Substitutions in a minibinder against an SMI1/KNR4 family protein

The target was an SMI1/KNR4 family protein from Gammaproteobacteria, possibly a single domain of it.

Target sequence: MPELSPDALEFLRRRVAGMFPGRRIDGKLIAENIAFGAAVLGAGHVELVDRDGWWFVASDFNWLGASRAHESEVELFEAMLPFPEQSPTGHRPEIYVTAFAETAYLRIGEVVSWQQGDAADGDLPDRGAVPPWCTTVLAFRLS

Starting binder sequence: HSKKASKEEAVKEFREANKQVYDELKKIAKQVKNDEEFKAKWEDLFLKAMRAQMDIVEKYRDVRFDD

Predicted starting complex, target first:
């Protein structure tokens, strides 16, 4: 399998019209792709929530750590990685968040890392939006 | 039908769709003469693969992965 281009984010942003039905960025579809991938990787329960302009994909299973395809979270969100145990052309949908979201963060336990935008003070919007048993949360806002 | 059967069906269809795109890519890799041509064709095929993946997600949107 040939390696994908290291400028994957530029490629995605350039080709957005060809990716989505209706030629518009679709936050629901992005979140659904991520939830589907989490389930394929082993999550038994996945919550998909839209609230106050945010999309949340959440589970009690850290599906982001389930893959052997990458060394770090940075690669997961910035490179076109193969989807484990799938066809070599299958890919991780988390990169769509980096390509298209204005603001995005990942919560694993109590550790928060920002994938897009600046860190915020205080309680983050996943608190109160997803069930407390969801110890892994990917949150994003398109605008 | 059962949620487990639907999940297995969705995964199988996802894998099959991506295999078809990968087989096409292998044919192109044998035919192109330079890196620029390969990159352009790879990008178009990868976009096709991404769209196929999204189509499968939409098809199985109502499947619940609870167990």
């Amino acid at each position: 399998m040939p390696e994908l281009s290291p400028d994957a984010l530029e490629f995605l942003r350039r080709r957005v019209a060809g990716m989505f039905p209706g030629r518009r960025i679709d936050g629901k579809l992005i979140a659904e792709n991520i939830a589907f991938g989490a389930a394929v990787l082993g999550a038994g329960h996945v919550e998909l929530v839209d609230r106050d302009g945010w999309w949340f994909v959440a589970s009690d299973f850290n599906w982001l750590g389930a893959s052997r395809a990458h060394e770090s979270e940075v690669e997961l969100f910035e490179a076109m990685l193969p989807f484990p145990e799938q066809s070599p052309t299958g890919h991780r949908p988390e990169i769509y968040v980096t390509a298209f979201a204005e603001t995005a963060y990942l919560r694993i336990g109590e550790v928060v890392s920002w994938q897009q935008g600046d860190a915020a003070d205080g309680d983050l919007p996943d608190r109160g939006a997803v069930p407390p048993w969801c110890t892994t949360v990917l949150a994003f806002r398109l605008s | 039908h059962s949620k487990k059967a639907s999940k297995e069906e969705a995964v199988k269809e996802f894998r099959e769709a991506n295999k078809q795109v990968y087989d096409e890519l292998k044919k192109i890799a044998k035919q192109v003469k330079n890196d620029e041509e390969f990159k352009a064709k790879w990008e178009d095929l990868f976009l096709k693969a991404m769209r196929a993946q999204m189509d499968i997600v939409e098809k199985y949107r109502d499947v619940r992965f609870d167990d």

All structures and binding effects described here were predicted by computer, and none was measured in the laboratory.

The first mutant, R51N in the binder's second helix, performed about as well as the starting design in silico. The arginine had only grazed target M19. The shorter, neutral asparagine lay against target P21 and hydrogen-bonded to target R23, and the binder settled in a different position, with its Y22 moving from target T89 to P84. The new contacts brought no net advantage, so the starting design remained the current lead.

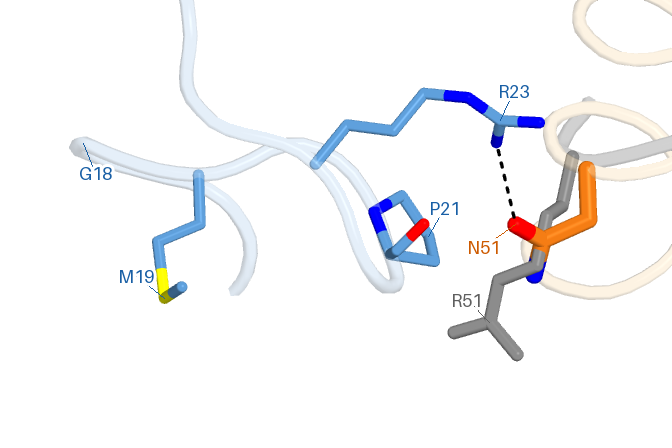
Binder substitution R51N beside target M19, P21 and R23, with the old side chain in gray, the new one in orange and target residues in blue. Dashes in these pictures mark polar contacts in a single prediction; some don't hold up in repeat predictions, and the text doesn't count them.

F14Y+M54F outperformed the starting design in silico. In the first helix, F14 had rested against target F36. Tyrosine kept that contact, reached target V40 and formed hydrogen bonds with target N33, including its backbone. In the second helix, F54 retained the methionine's contacts with target F20, L29 and Y96 and added N33. Elsewhere, binder F65 gained a backbone hydrogen bond with target V46 and binder W42 met target L81, while binder F46 lost target M80. A hydroxyl with a polar partner and a rigid ring in an aromatic patch were both plausible gains, but their shares could not be separated. This mutant became the current lead.

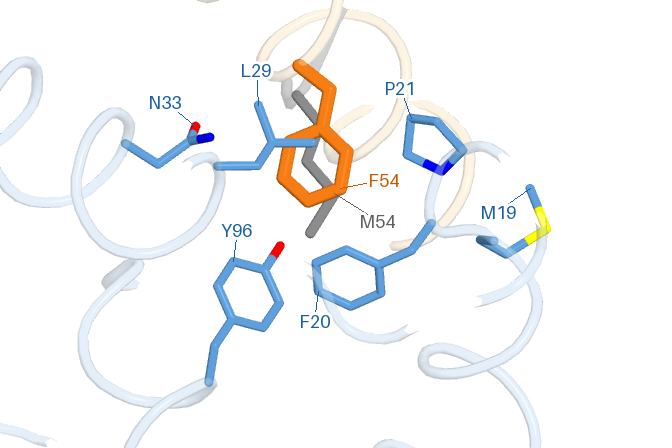
Binder substitution M54F among target F20, L29, N33 and Y96.

E43A+F54L underperformed the current lead by a wide margin in silico. Alanine at 43 still touched target F11, as the glutamate had, but leucine at 54 held only target F20 and L29, giving up N33 and Y96. The binder moved, its K39 lost a salt bridge to target D7, and its F46 traded target F11 and V16 for M80. Leucine may have been too short to span the patch that methionine and phenylalanine had both covered, although the alanine could also have contributed.

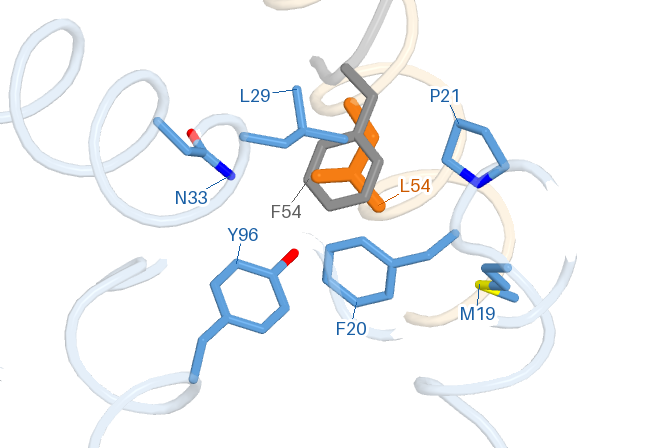
Binder substitution F54L with target F20, L29, N33 and Y96.

L25R+F65R also underperformed in silico. Neither leucine nor arginine at 25 had a lasting partner on the target. In the binder's C-terminal loop, however, F65 had lain among target A35, F36, A39 and V46, and arginine kept neither these contacts nor the backbone hydrogen bond to V46. The binder changed position, losing hydrogen bonds from its K7 and D67 to target G44 and from its R15 to target V40. A charged side chain in place of a ring on this nonpolar surface was the likelier cause, though it was not tested alone.

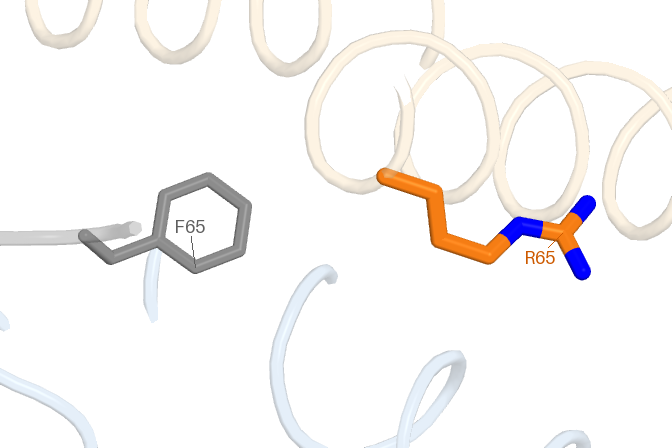
Binder substitution F65R, with the old binder laid onto the new pose and no target residue close enough to be drawn.

V63I left performance essentially unchanged in silico. The valine in the binder's loop had made no consistent contact, whereas the slightly longer isoleucine reached target F36. Meanwhile, binder R15 lost its hydrogen bond to the backbone of target V40, and binder L47 lost target V16. Further cover for F36, which binder Y14 and F65 already contacted, seemed to add little. The substitution was not kept.

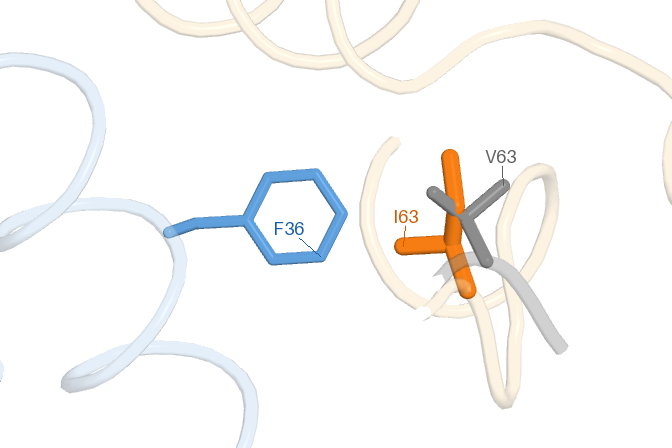
Binder substitution V63I next to target F36.

K39V+R61V+F65Y underperformed severely in silico, and no reliable bound arrangement emerged. In the current lead, binder K39 formed a salt bridge with target D7, and binder R61 formed one with target E32 despite lying near the like-charged target K28. Valine could make neither. Tyrosine also added a hydroxyl to the ring that had occupied the nonpolar surface around target A35 and V46. Any of these changes could have hurt, and there were no dependable new contacts to tell them apart.

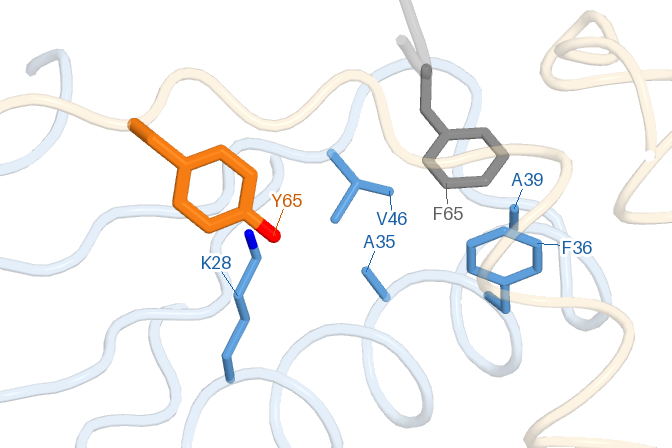
Binder substitution F65Y, laid onto the earlier design's pose, with target A35, F36, A39 and V46.

With D66N, the design was on a par with the current lead in silico. The loop aspartate had leaned against target H45. The neutral asparagine instead hydrogen-bonded to target E47 and the backbone of target V46, while the neighboring binder D67 lost its backbone hydrogen bond with target G44. The tail appeared to exchange one attachment for another of similar worth, and D66 was retained.

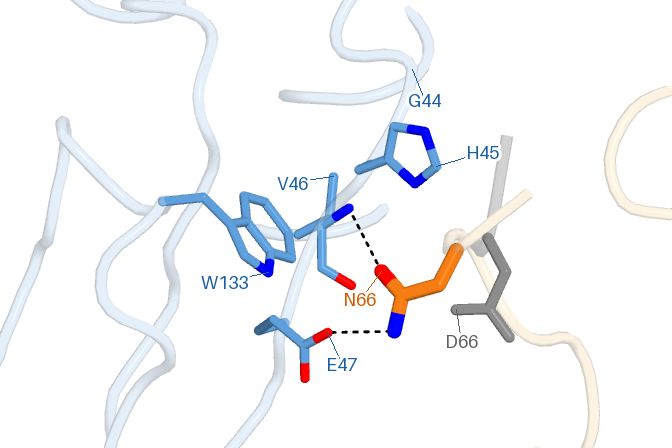
Binder substitution D66N near target G44, H45, V46 and E47.

N18H+F65V underperformed the current lead markedly in silico. Position 18 in the first helix made no regular contact as either asparagine or histidine. Valine at 65 lost all that the phenylalanine had held at target A35, F36, A39 and V46. In the altered pose, binder Y14 lost target F36 and a hydrogen bond to N33, and new links from binder D44 to target R15 and from binder Q53 to target N33 did not compensate. If position 65 was responsible, nonpolar character alone was not enough there, and the size and flat shape of the ring mattered too.

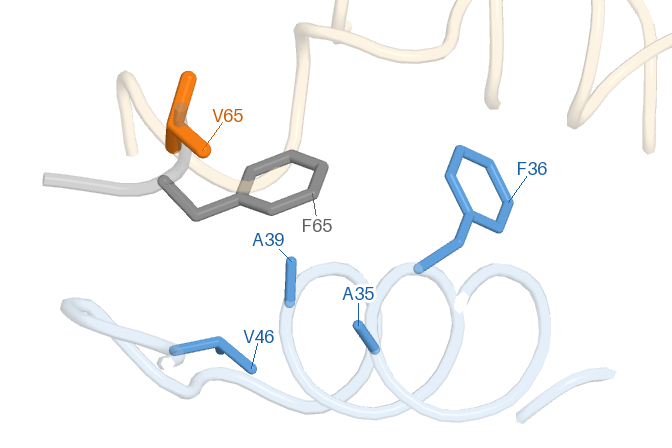
Binder substitution F65V with target A35, F36, A39 and V46.

Y22D made no appreciable difference in silico. The tyrosine, in the first helix, had touched target F77, while the aspartate only skimmed the target loop from S87 to G90. Binder D67 again lost its backbone bond with target G44. That a large ring could be exchanged for a small acid suggested that position 22 carried little of the interface. The current lead was unchanged.

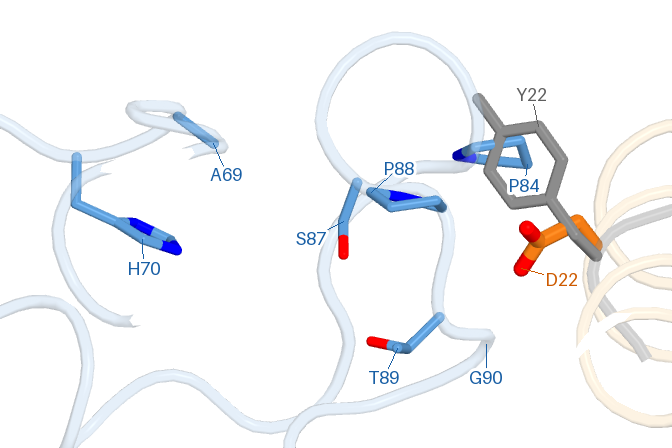
Binder substitution Y22D near target S87, P88, T89 and G90.

N18D+F38Y underperformed in silico. Both positions had lacked a stable partner, and both gained contacts: binder D18 with target T89, and binder Y38, in the second helix, with target M1 and P2. The binder was repositioned, its E43 pairing with target R14 and its F46 reaching target M80. At the same time, binder L47 lost target V16 and binder M50 lost target F20. The new contacts at the edge may have come at the expense of more valuable nonpolar ones in the center.

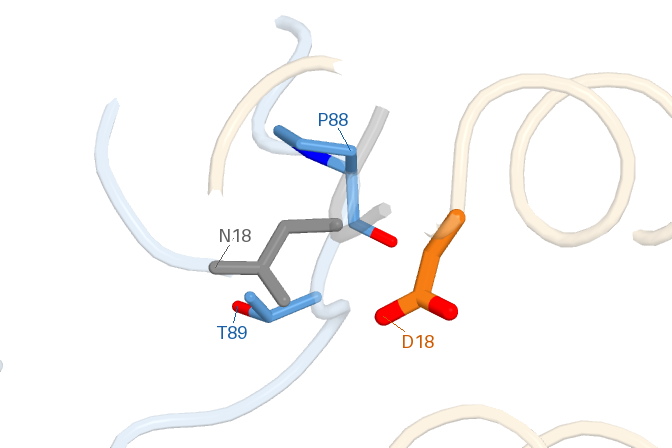
Binder substitution N18D near target P88 and T89, with the old binder laid onto the new pose.

E43K, a charge reversal in the second helix, outperformed the current lead in silico. The glutamate had lain against target F11. Lysine preserved that contact and formed a salt bridge with target D7, taking over from binder K39, and binder F46 regained target M80. Because the bridge had only changed hands, the benefit may have come from removing a negative charge near D7, or from one side chain serving both the acid and the aromatic ring. E43K was carried forward into the new current lead.

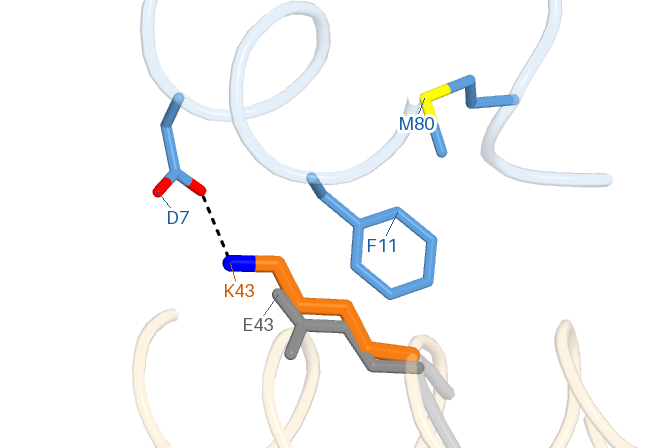
Binder substitution E43K with target D7, F11 and M80.

L25Y underperformed this new lead in silico. The leucine in the first helix had just brushed target P82, and the bulkier tyrosine lay against target T89. In the tail, binder D67 lost its backbone bond with target G44, and binder D66 came close to the like-charged target E47. That repulsion might have contributed, but the contacts at position 25 did not themselves explain the decline.

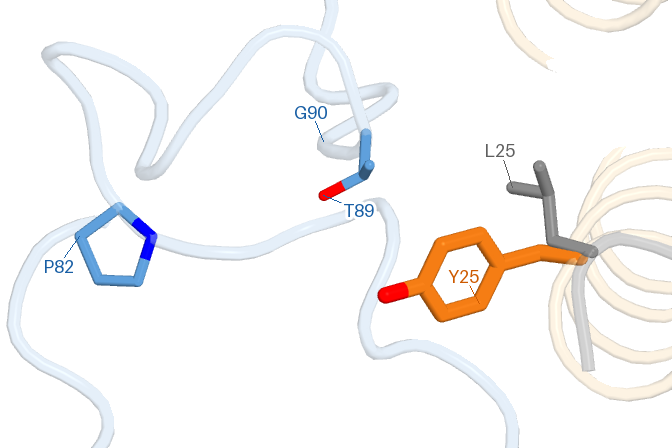
Binder substitution L25Y near target P82, T89 and G90.

R15K+L25Y likewise underperformed in silico. Lysine at binder position 15 rested on target V40 as the arginine had, and this time the tyrosine met target L81 and P82. Since L25Y had already fared worse alone, the loss could not be assigned to R15K. The tyrosine had found different partners in the two mutants, which suggested that it had no well-fitting site.

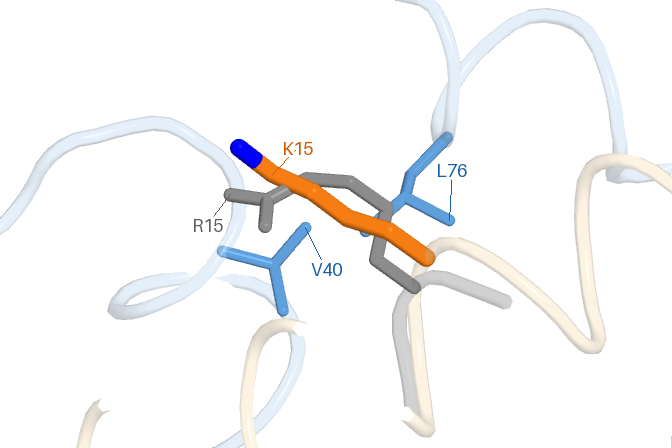
Binder substitution R15K beside target V40 and L76.

M50F, in the middle of the second helix, underperformed the current lead in silico. Phenylalanine kept the methionine's contacts with target V16, M19 and F20 and added Y96. Binder D66 also gained a hydrogen bond to target H45, but binder F46 lost target M80. The contacts gave no clear reason for the result. One possibility was that a further rigid ring between binder F46 and F54 crowded the interface.

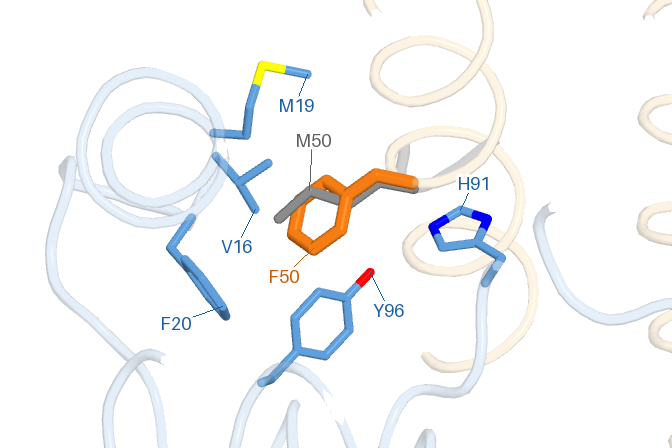
Binder substitution M50F among target V16, M19, F20 and Y96.

V11R+K39A underperformed drastically in silico, yielding no trustworthy model of the complex. Binder V11, in the first helix, had fitted against target A39 and V40, a nonpolar surface that probably offered little to a long, charged arginine. Binder K39 had by then only a marginal contact with target D7. This made V11R the more obvious suspect, but the other mutant lacking K39 had also lost its pose, so K39A could not be dismissed.

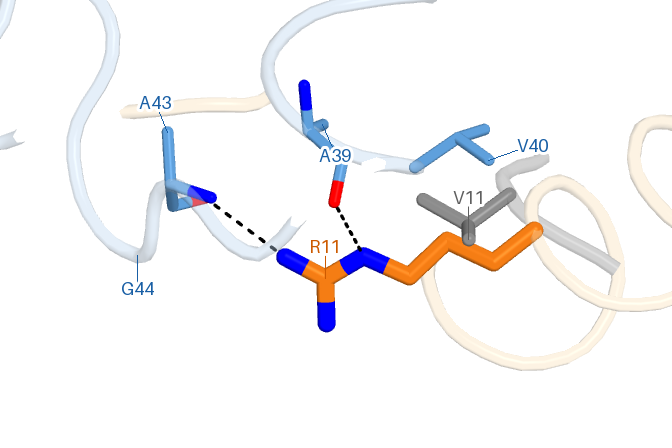
Binder substitution V11R with target A39, V40, A43 and G44.

M50I+A52P+Q53I, clustered in the second helix, outperformed the current lead in silico. Isoleucine at 50 kept target M19, gave up V16 and F20, and gained Y96. Position 52 stayed clear of the target as both alanine and proline. At 53, the glutamine's hydrogen bond to target H91 gave way to a faint isoleucine contact with target N33. Binder R61 came against target K28, and binder F46 lost target M80. M50F had also gained Y96 and lost M80, so those changes did not explain the improvement. A compact side chain at 50 may have fitted better, or the proline, normally disruptive within a helix, may have adjusted its shape. All three substitutions entered the current lead, with no separate credit possible.

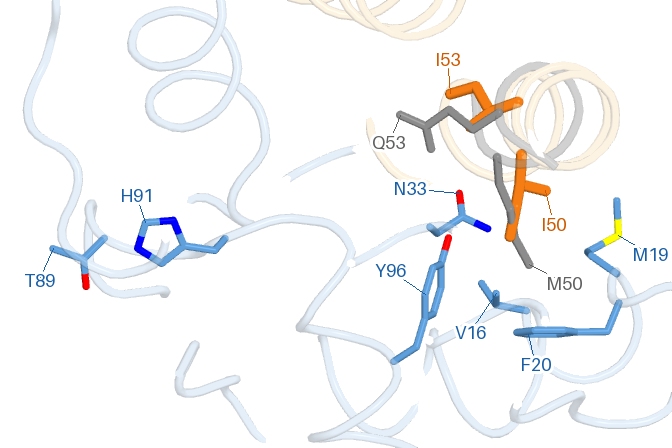
Binder substitutions M50I and Q53I with target V16, M19, F20, N33, H91 and Y96.

R51D underperformed heavily in silico. In the current lead, the arginine donated a hydrogen bond to the backbone of target M19. Aspartate instead formed a salt bridge and a backbone hydrogen bond with target R23, and the binder was displaced. Binder I50 reached target F20, F54 met target R23 and N18 bonded to target H91, but binder F46 lost target V16 and I95, and binder L47 lost V16 as well. Asparagine had engaged R23 without penalty in the starting design, so the negative charge may have drawn the helix too far from its nonpolar seat, although the two backgrounds differed.

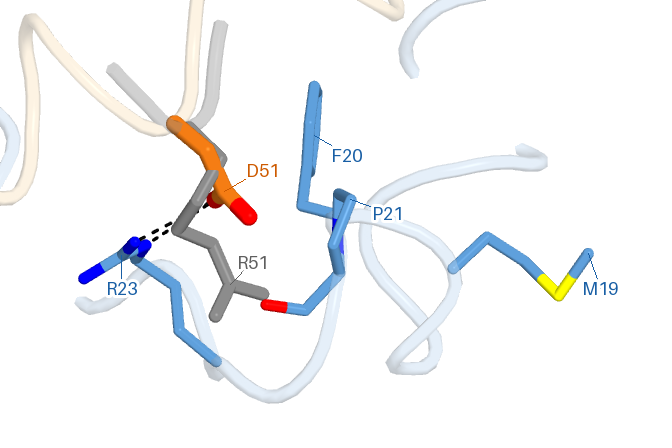
Binder substitution R51D with target M19, F20, P21 and R23.

A10E+K39Y+K43R underperformed by a large margin in silico, with no dependable placement on the target. Binder A10 had been at the fringe of target F36, K39 had rested against target P84, and K43 had engaged target D7 and F11. Glutamate brought charge toward an aromatic surface, tyrosine replaced a flexible, charged side chain with a bulky ring, and arginine kept the charge at 43 but changed its shape. Their individual effects could not be resolved.

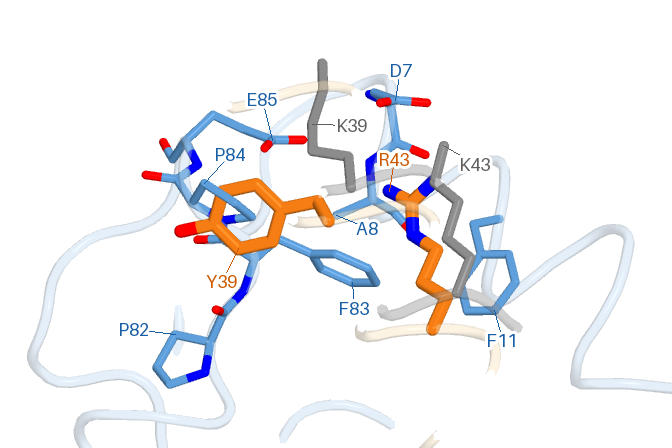
Binder substitutions K43R and K39Y, laid onto the earlier design's pose, with target D7, F11 and P84.

The best design overall carried F14Y+E43K+M50I+A52P+Q53I+M54F. It far outperformed the starting design in silico, and its interface was predicted with confidence.

Final binder sequence: HSKKASKEEAVKEYREANKQVYDELKKIAKQVKNDEEFKAKWKDLFLKAIRPIFDIVEKYRDVRFDD

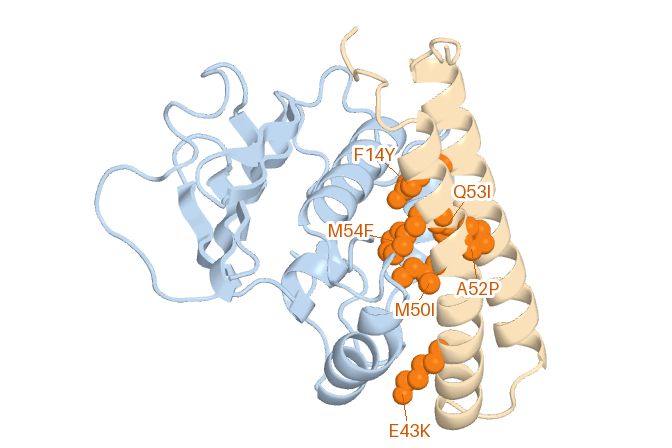
The whole final complex, with the target in pale blue, the binder in pale orange and the side chains that differ from the start as orange spheres.

Taken together, the predictions favored a nonpolar face on the binder's second helix, with F46, L47, I50 and F54 covering target F11, V16, M19, F20, L29 and Y96, and V57 continuing toward F36. The better designs had phenylalanine at 54, and methionine or isoleucine rather than a ring at 50. Around target F36, A39 and V40, they had a small nonpolar residue at binder 11, tyrosine at 14 to bond with target N33, and phenylalanine at 65 to hold the loop against target V46. At the borders they had positive side chains: binder K43 for target D7, R61 for target E32 and R51 for the backbone of target M19.

The clearest substitutions to avoid, each tested alone, were aspartate at binder 51, phenylalanine at 50 and tyrosine at 25. Every mutant that replaced K39 or F65 also fared worse, as did those with arginine at 11 or leucine at 54, though always alongside other changes. Binder positions 22, 63 and 66 tolerated the substitutions tried without benefiting. The predictions favored keeping the nonpolar center seated over adding contacts at its rim.